# Designing a minibinder against a Chroococcidiopsis transposase

The surface covered by this binder is mostly β-strand, with aromatic side chains bordered by lysines and arginines. It belongs to a transposase from Chroococcidiopsis, possibly a single domain of that protein. The binder, 71 residues long, laid its first two helices against it.

Target sequence: MFIRIKQVKGNSYFYLMESQGVEGKPHPVPKTIAYLGNQKAAISRLKASDYPAKDKLLSQVRAATPSVGKNQGKRGRPKQNPPA

Starting binder: SNPNEMVLSFMDEPLEGYAEVMSPEEITKEVSRRFNAVLAKVQANPGATAEIIREAREDMGADIAEKAKQQ

A model of the two together, with the target as the first chain:
Amino acid sequence: MFIRIKQVKGNSYFYLMESQGVEGKPHPVPKTIAYLGNQKAAISRLKASDYPAKDKLLSQVRAATPSVGKNQGKRGRPKQNPPA
Amino acid sequence: SNPNEMVLSFMDEPLEGYAEVMSPEEITKEVSRRFNAVLAKVQANPGATAEIIREAREDMGADIAEKAKQQ
């Protein structure tokens, strides 16, 4: 399952999607499982749900509007490349 | 076209129409009820997907037009 975002007039709306194989198609086709609404509603609906991987879905929705964090003129922390 | 593509295409168009006549908060409430009712109907009867979407598109188009008259 994954999150699809539709932006309309600068507002983001969220769809819960699942890739589904379709006979006669060369590629899997996204299936809409539910419409979640805006970011606040989507978080609330995912928390109330029993969807598989809901923690991953919540992370995707919470990260979906990172643009206000564009204050990157001052770095808060160095980038790390930890070996395995 | 398969039912997944018909549903996906259907949901984008009315959302843009509602954005012309409602706030984002109103869209979240109103469109959620309508879209999820359509999804439930398609899930219960995938063979009727085209008819379900045609009916929902007509209802939403009339609703959007009525809301536009109130502006």
């Amino acid at each position: 399952m994954f999150i699809r975002i539709k932006q309309v007039k600068g507002n983001s709306y969220f769809y819960l999607m699942e890739s589904q194989g379709v006979e006669g198609k060369p590629h899997p086709v996204p299936k809409t499982i539910a419409y979640l609404g805006n970011q606040k509603a989507a978080i609330s609906r995912l928390k109330a749900s029993d969807y598989p991987a809901k923690d991953k879905l919540l992370s995707q929705v919470r990260a979906a509007t990172p643009s206000v964090g564009k204050n990157q003129g001052k770095r808060g922390r160095p980038k790390q490349n930890p070996p395995a | 076209s398969n039912p997944n593509e018909m549903v996906l295409s259907f949901m984008d168009e009315p959302l843009e129409g509602y954005a012309e006549v409602m706030s984002p908060e109103e869209i979240t409430k109103e469109v959620s009820r309508r879209f999820n009712a359509v999804l439930a109907k398609v899930q219960a009867n995938p063979g009727a997907t085209a008819e379900i979407i045609r009916e929902a598109r007509e209802d939403m188009g009339a609703d959007i037009a009525e809301k536009a008259k109130q502006q």

All structures were computed, and the effect of each change was deduced from a prediction of the interface, never measured. Every change was made in the binder, and each variant was compared with the current lead, at first the starting design.

## Variant 1

For Leu15 to Val with Ser32 to Lys, predicted binding was much lower. No reliable arrangement emerged, leaving only the old contacts as evidence. Leu15 had rested against target Lys6, Val8 and Tyr13, which shorter valine may not reach. Ser32 had hydrogen-bonded to target Arg45, a charge likely to repel lysine.

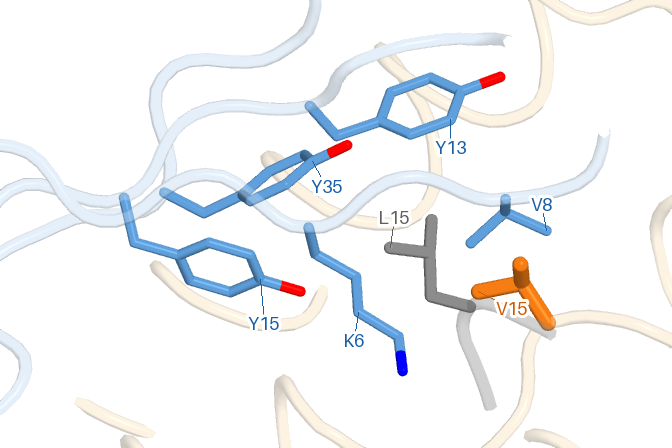
Leu15 to Val on the earlier pose near target Lys6, Val8 and Tyr13, with the old side chain gray, the new orange and target residues blue. In every panel, a dashed line is a polar contact in that particular model; a bond that most other predictions lack is treated as absent in the text.

## Variant 2

Calculations indicated that Asn4 to Pro, Ile27 to Leu and Thr28 to Asp together strongly disfavored complex formation. The binder could not be placed with confidence. Asn4 had hydrogen-bonded to target Gln20, Ile27 had touched target Tyr13, and Thr28 had hydrogen-bonded to the backbone of target Asn38. Disturbing any of these could have been responsible.

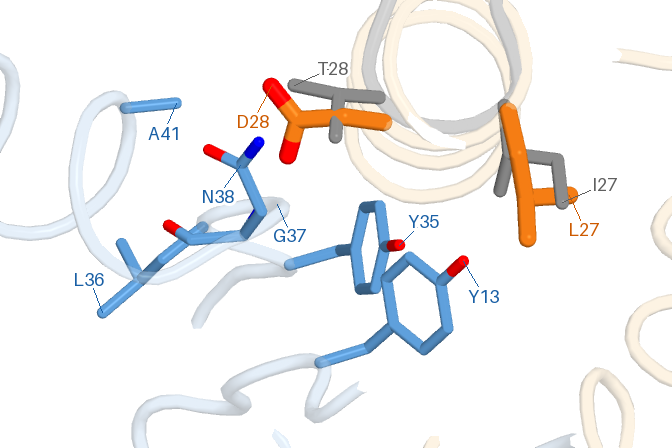
Thr28 to Asp and Ile27 to Leu on the earlier pose, near target Tyr13, Gly37 and Asn38.

## Variant 3

With Pro24 to Asp, Ser32 to Gly and Phe35 to Met, affinity was expected to increase greatly, and this became the current lead. Pro24 had only touched target Asn11, whereas Asp24 also hydrogen-bonded to target Tyr13 and Asn38. Gly32 gave up the bond to target Arg45, and Met35 kept target Tyr35 but lost target Tyr15. The carboxylate's new bonds are a plausible source of the gain, though no change was tested alone.

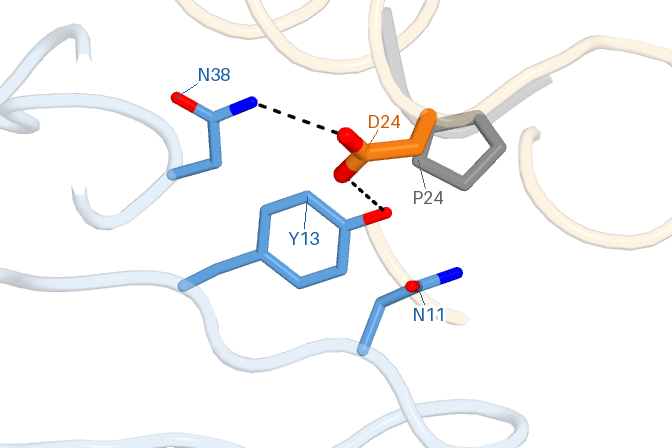
Pro24 to Asp with target Asn11, Tyr13 and Asn38.

## Variant 4

Met11 to Tyr with Asn36 to Val rendered the binder far less potent in the prediction, with no dependable pose. Flexible Met11 had nestled among target Arg4, Tyr15, Met17 and Thr32, where a rigid ring may not fit. Valine also lacks the amide with which Asn36 had bonded to the backbone of target Tyr35.

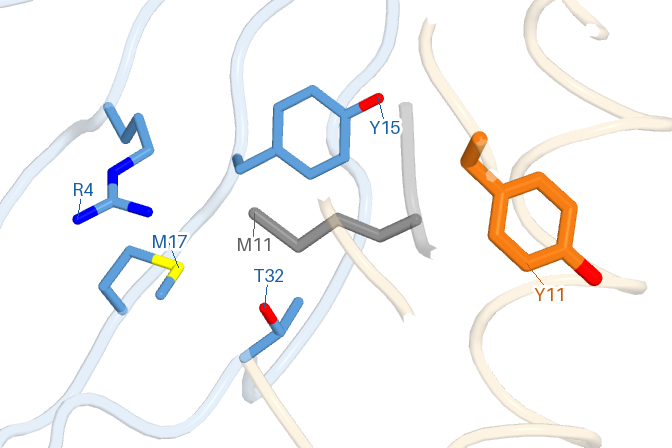
Met11 to Tyr among target Arg4, Tyr15, Met17 and Thr32.

## Variant 5

After Met11 to Asn, Ala19 to Phe and Asp24 to Asn, modelled binding deteriorated sharply. The complex was too uncertain to inspect. Short, polar asparagine would poorly replace methionine's nonpolar contacts, phenylalanine added bulk near target Val8 and Lys9, and Asn24 removed the charge beside target Tyr13 and Asn38.

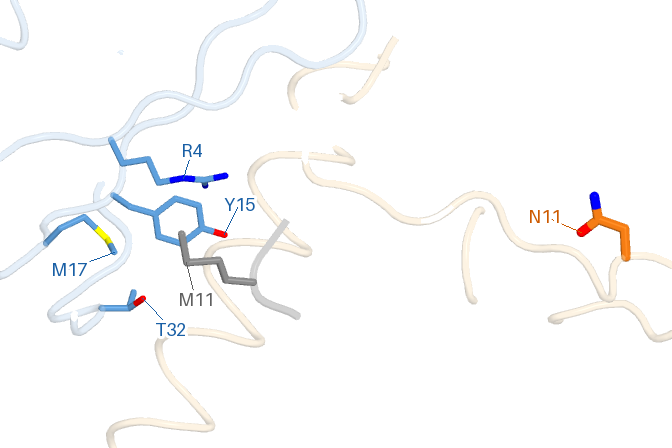
Met11 to Asn on the earlier pose, among target Arg4, Tyr15, Met17 and Thr32.

## Variant 6

Glu20 to Asp with Thr28 to Leu was predicted to be highly detrimental. Asp20 preserved the salt bridge to target Lys9. Leu28 touched target Gly37, Asn38 and Ala41 but, having no hydroxyl, lost the hydrogen bond to the Asn38 backbone. That makes position 28 the likelier cause, and suggests that a larger contact cannot replace this bond.

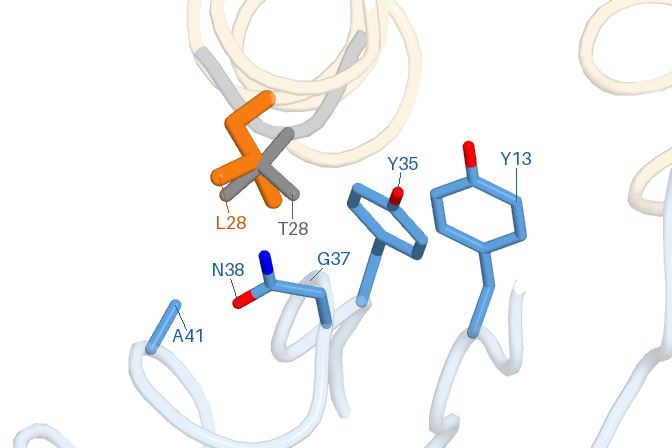
Thr28 to Leu beside target Gly37, Asn38 and Ala41.

## Variant 7

For Glu20 to Leu, Ile27 to Met and Leu39 to Ala, computed binding was far lower, and the binder's position was unresolved. Leucine cannot form Glu20's salt bridge to target Lys9. Methionine lengthened the side chain facing target Tyr13, while alanine removed most of the one covering target Thr32 and Ala34.

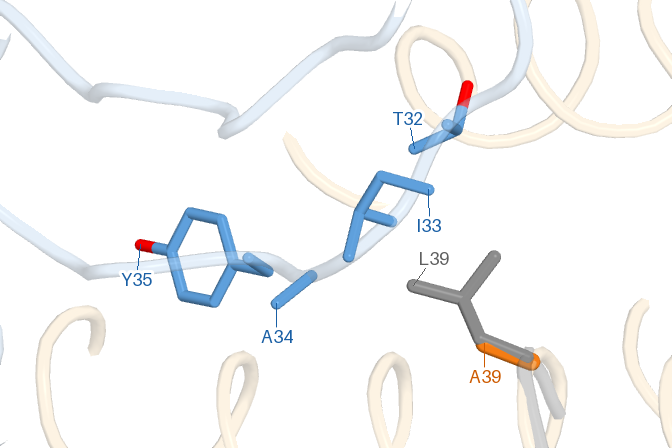
Leu39 to Ala on the earlier pose, near target Thr32 and Ala34.

## Variant 8

Calculations indicated that Ala19 to Arg with Ile27 to Met heavily disfavored the complex. Ala19 had just grazed target Val8 and Lys9, while Arg19 hydrogen-bonded to target Asn11. Met27 only brushed target Tyr13 and Tyr35, loosening isoleucine's hold on Tyr13. The binder shifted, and the backbone hydrogen bond between its Met11 and target Tyr15 disappeared. The longer side chains may have displaced the helices.

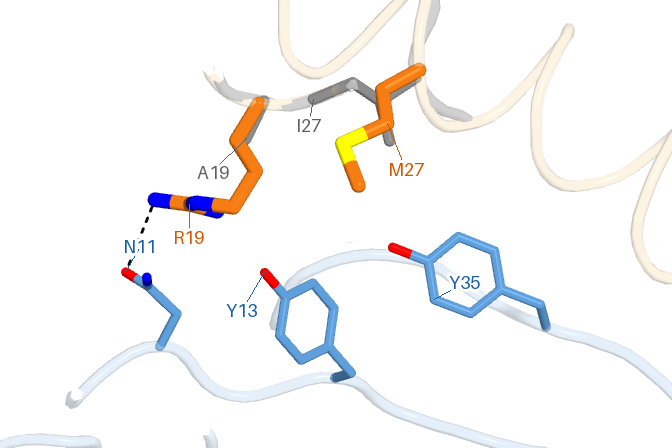
Ala19 to Arg and Ile27 to Met near target Asn11, Tyr13 and Tyr35, with the old binder laid onto the new pose.

## Variant 9

With Ala19 to Gln and Thr28 to Phe, affinity was expected to decrease steeply. No trustworthy pose was found. Both side chains grew, and phenylalanine, like leucine earlier, could not supply threonine's hydrogen bond to the backbone of target Asn38.

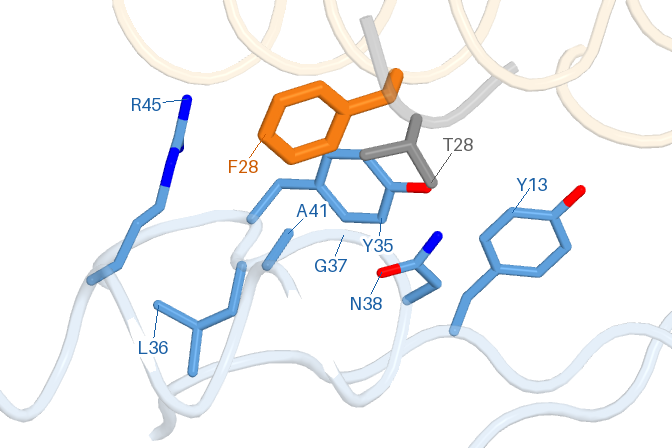
Thr28 to Phe near target Gly37, Asn38 and Ala41.

## Variant 10

Leu15 to Met with Asn36 to Ser made the binder much less potent in the model. Leu15 had spanned target Lys6, Tyr13, Tyr15 and Tyr35, but Met15 reached only target Val8 and Tyr13. Ser36, perhaps too short, lost the bond to the backbone of target Tyr35. Both changes thus loosened the hold on that tyrosine.

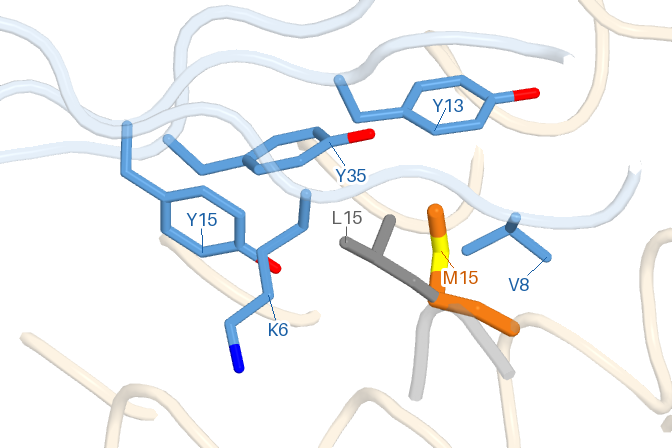
Leu15 to Met among target Lys6, Val8, Tyr13, Tyr15 and Tyr35.

## Variant 11

After Leu15 to Met and Glu16 to Ile, predicted binding deteriorated. Met15 again lost target Lys6 and Tyr15, although it kept target Tyr35. Ile16 gave up glutamate's salt bridge to target Lys6 and merely skimmed target Val8. The decline was smaller than in variant 10, hinting that losing Asn36 had mattered there.

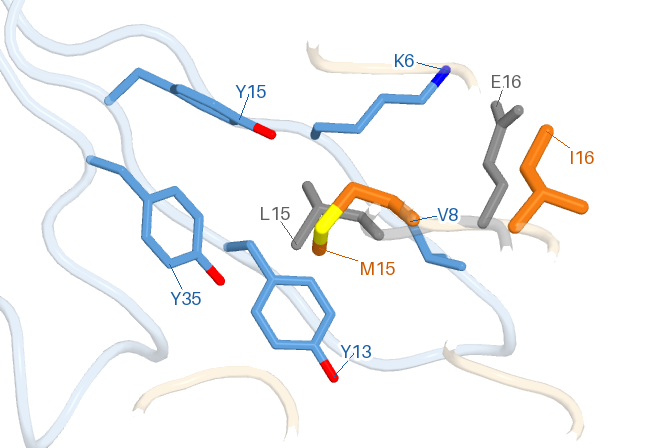
Leu15 to Met and Glu16 to Ile near target Lys6, Val8 and Tyr13.

## Variant 12

Pro14 to Thr, Asp24 to Pro and Gly32 to Ser were together predicted to be detrimental. Position 14 made no lasting contact either way, and the other changes restored starting residues. Ser32 regained its bond to target Arg45, while Pro24 lost the bonds to target Tyr13 and Asn38. Aspartate's bonds therefore seemed more valuable, although Thr14 may have contributed.

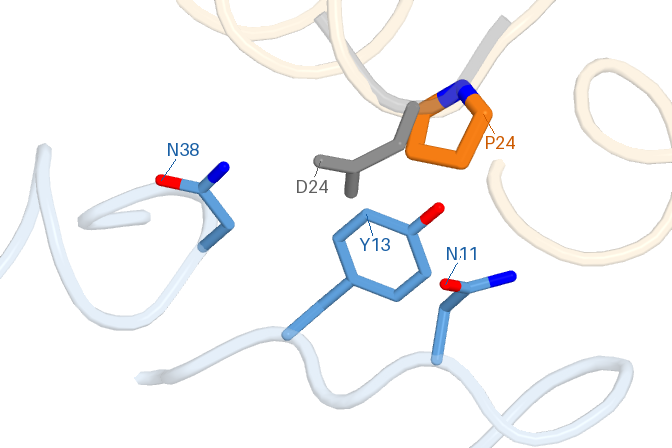
Asp24 to Pro with target Asn11, Tyr13 and Asn38.

## Variant 13

For Asp12 to Ile, Ala19 to Met and Glu20 to Tyr, computed binding was much lower, with no credible placement of the binder. Asp12 and Glu20 had formed salt bridges with target Arg4 and Lys9, respectively. Uncharged replacements probably left those positive groups without partners, while position 19 was again enlarged.

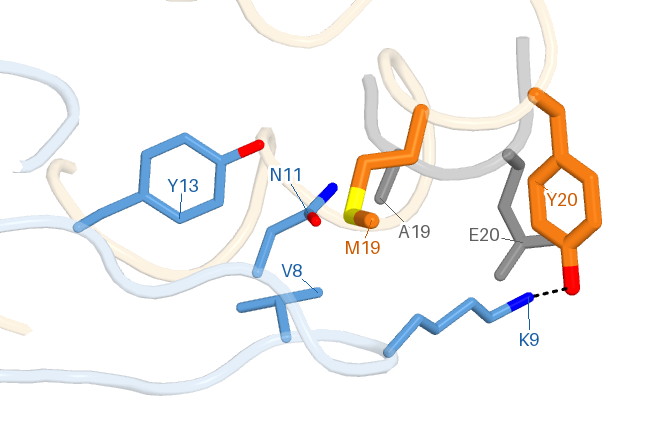
Ala19 to Met and Glu20 to Tyr near target Val8, Lys9, Asn11 and Tyr13.

## Variant 14

Calculations indicated that Asn2 to Ser with Ile27 to Val favored complex formation, making this the current lead. Asn2, in a loop, had grazed target Val29, and Ser2 made no steady contact. Val27 kept the contact with target Tyr13, while binder Ala19 settled against target Val8. Valine retains isoleucine's branching with less bulk and may have allowed a closer fit, though its effect was not isolated.

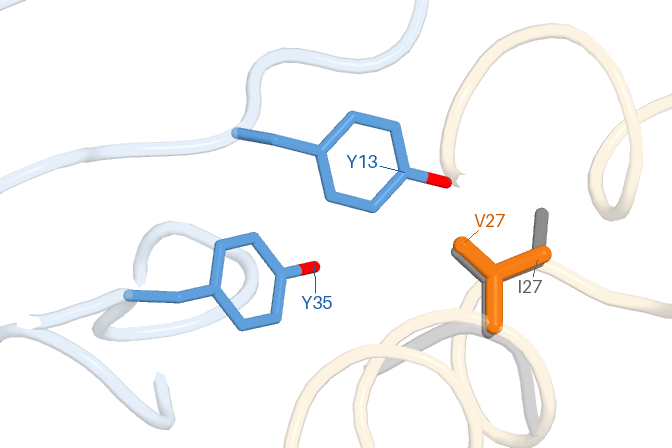
Ile27 to Val beside target Tyr13 and Tyr35.

## Variant 15

With Asn4 to Pro and Glu30 to Val, affinity was expected to increase, and both changes entered the current lead. Pro4 lost hydrogen bonds to target Gln20 and the Val29 backbone but still lay against target Val29 and Lys31. Position 30 had no steady contact before or after. Binder Glu5 gained a salt bridge to target Lys25, perhaps because proline, which suits a helix's first turn, steadied that end. In hindsight, positions 27 and 28 were the likelier trouble in variant 2.

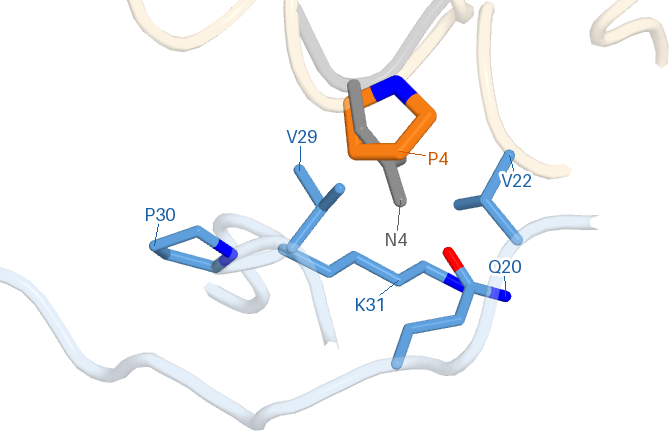
Asn4 to Pro near target Gln20, Val29, Pro30 and Lys31.

## Variant 16

Pro4 to Leu, Glu16 to Gln and Leu39 to Lys left the binder far less potent by prediction. Leu4 lost target Val29 and Lys31, and charged Lys39 left target Thr32 and Ala34. Neutral Gln16 traded the salt bridge with target Lys6 for contact with target Val8. The binder shifted, probably because several anchors went at once.

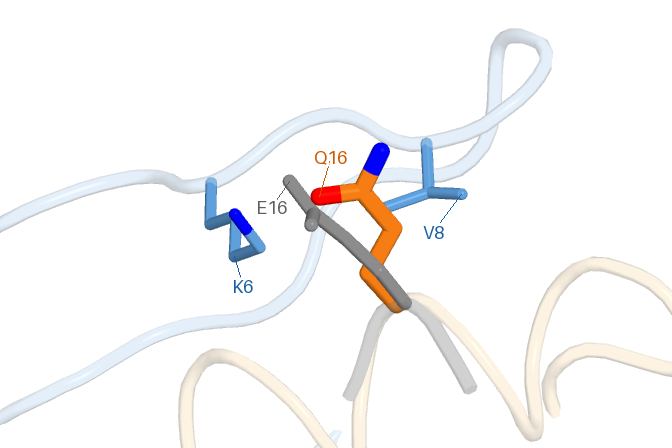
Glu16 to Gln beside target Lys6 and Val8.

## Variant 17

After Ser9 to Asp and Glu25 to Asp, modelled binding remained comparable, so the current lead was kept. Neither original residue had a steady target contact, nor did Asp9. Asp25 added a hydrogen bond to target Asn38, already engaged by binder Asp24 and Thr28, without evident benefit.

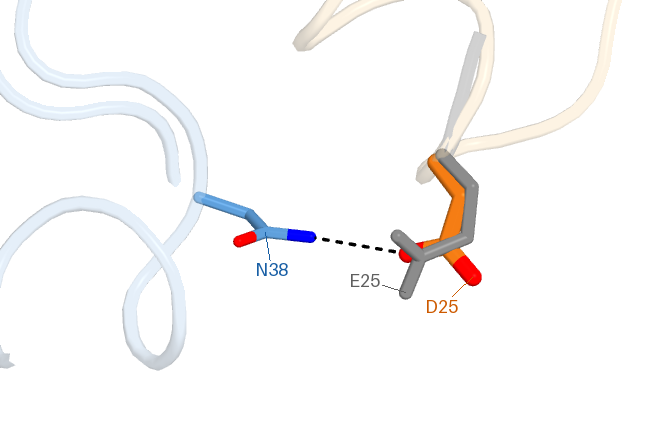
Glu25 to Asp beside target Asn38.

## Variant 18

Gly17 to Lys with Arg34 to Lys was predicted to be neutral for binding and was not carried forward. Neither position touched the target consistently before or after, which probably explains the tolerance.

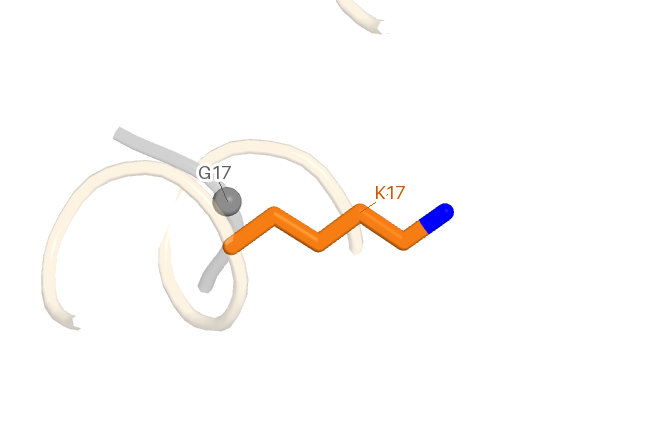
Gly17 to Lys, with no target residue close enough to be drawn.

## What this target wants from a binder

The best design was variant 15, predicted to bind far better than the start and modelled with a confident interface. It carried Ser2, Pro4, Asp24, Val27, Val30, Gly32 and Met35.

Final binder: SSPPEMVLSFMDEPLEGYAEVMSDEEVTKVVGRRMNAVLAKVQANPGATAEIIREAREDMGADIAEKAKQQ

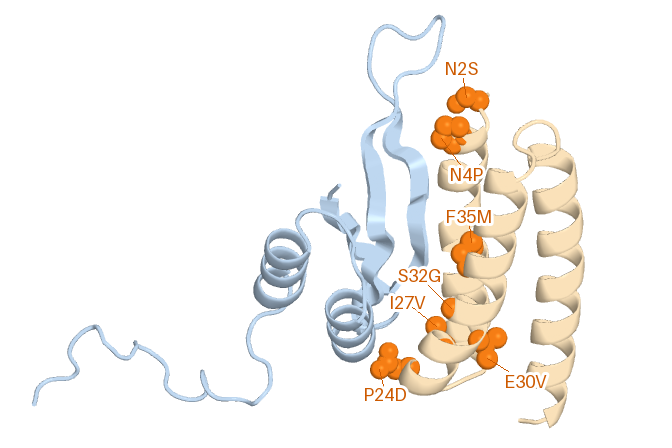
The final complex, with the target pale blue, the binder pale orange and side chains that differ from the start as orange spheres.

Because changes came in groups, individual preferences remain inferences. The predictions favored a nonpolar center of moderate size: binder Met11 and Leu15 around target Tyr15, Val27 against target Tyr13, Val31 and Met35 against target Tyr35, and Leu39 over target Thr32 and Ala34. Pro4 suited the start of the first helix.

Around that center, they favored acidic binder residues, with Asp12, Glu16 and Glu20 facing target Arg4, Lys6 and Lys9. They also favored short hydrogen-bonding side chains: binder Asp24 for target Tyr13 and Asn38, and Thr28 and Asn36 for the target backbone.

The predictions argued against neutralizing those acids, enlarging binder Ala19, lengthening position 27, or replacing Met11, Leu15, Thr28, Asn36 or Leu39 in the ways tried. Extra contacts did not reliably help, and preserving well-matched anchors appeared to matter more.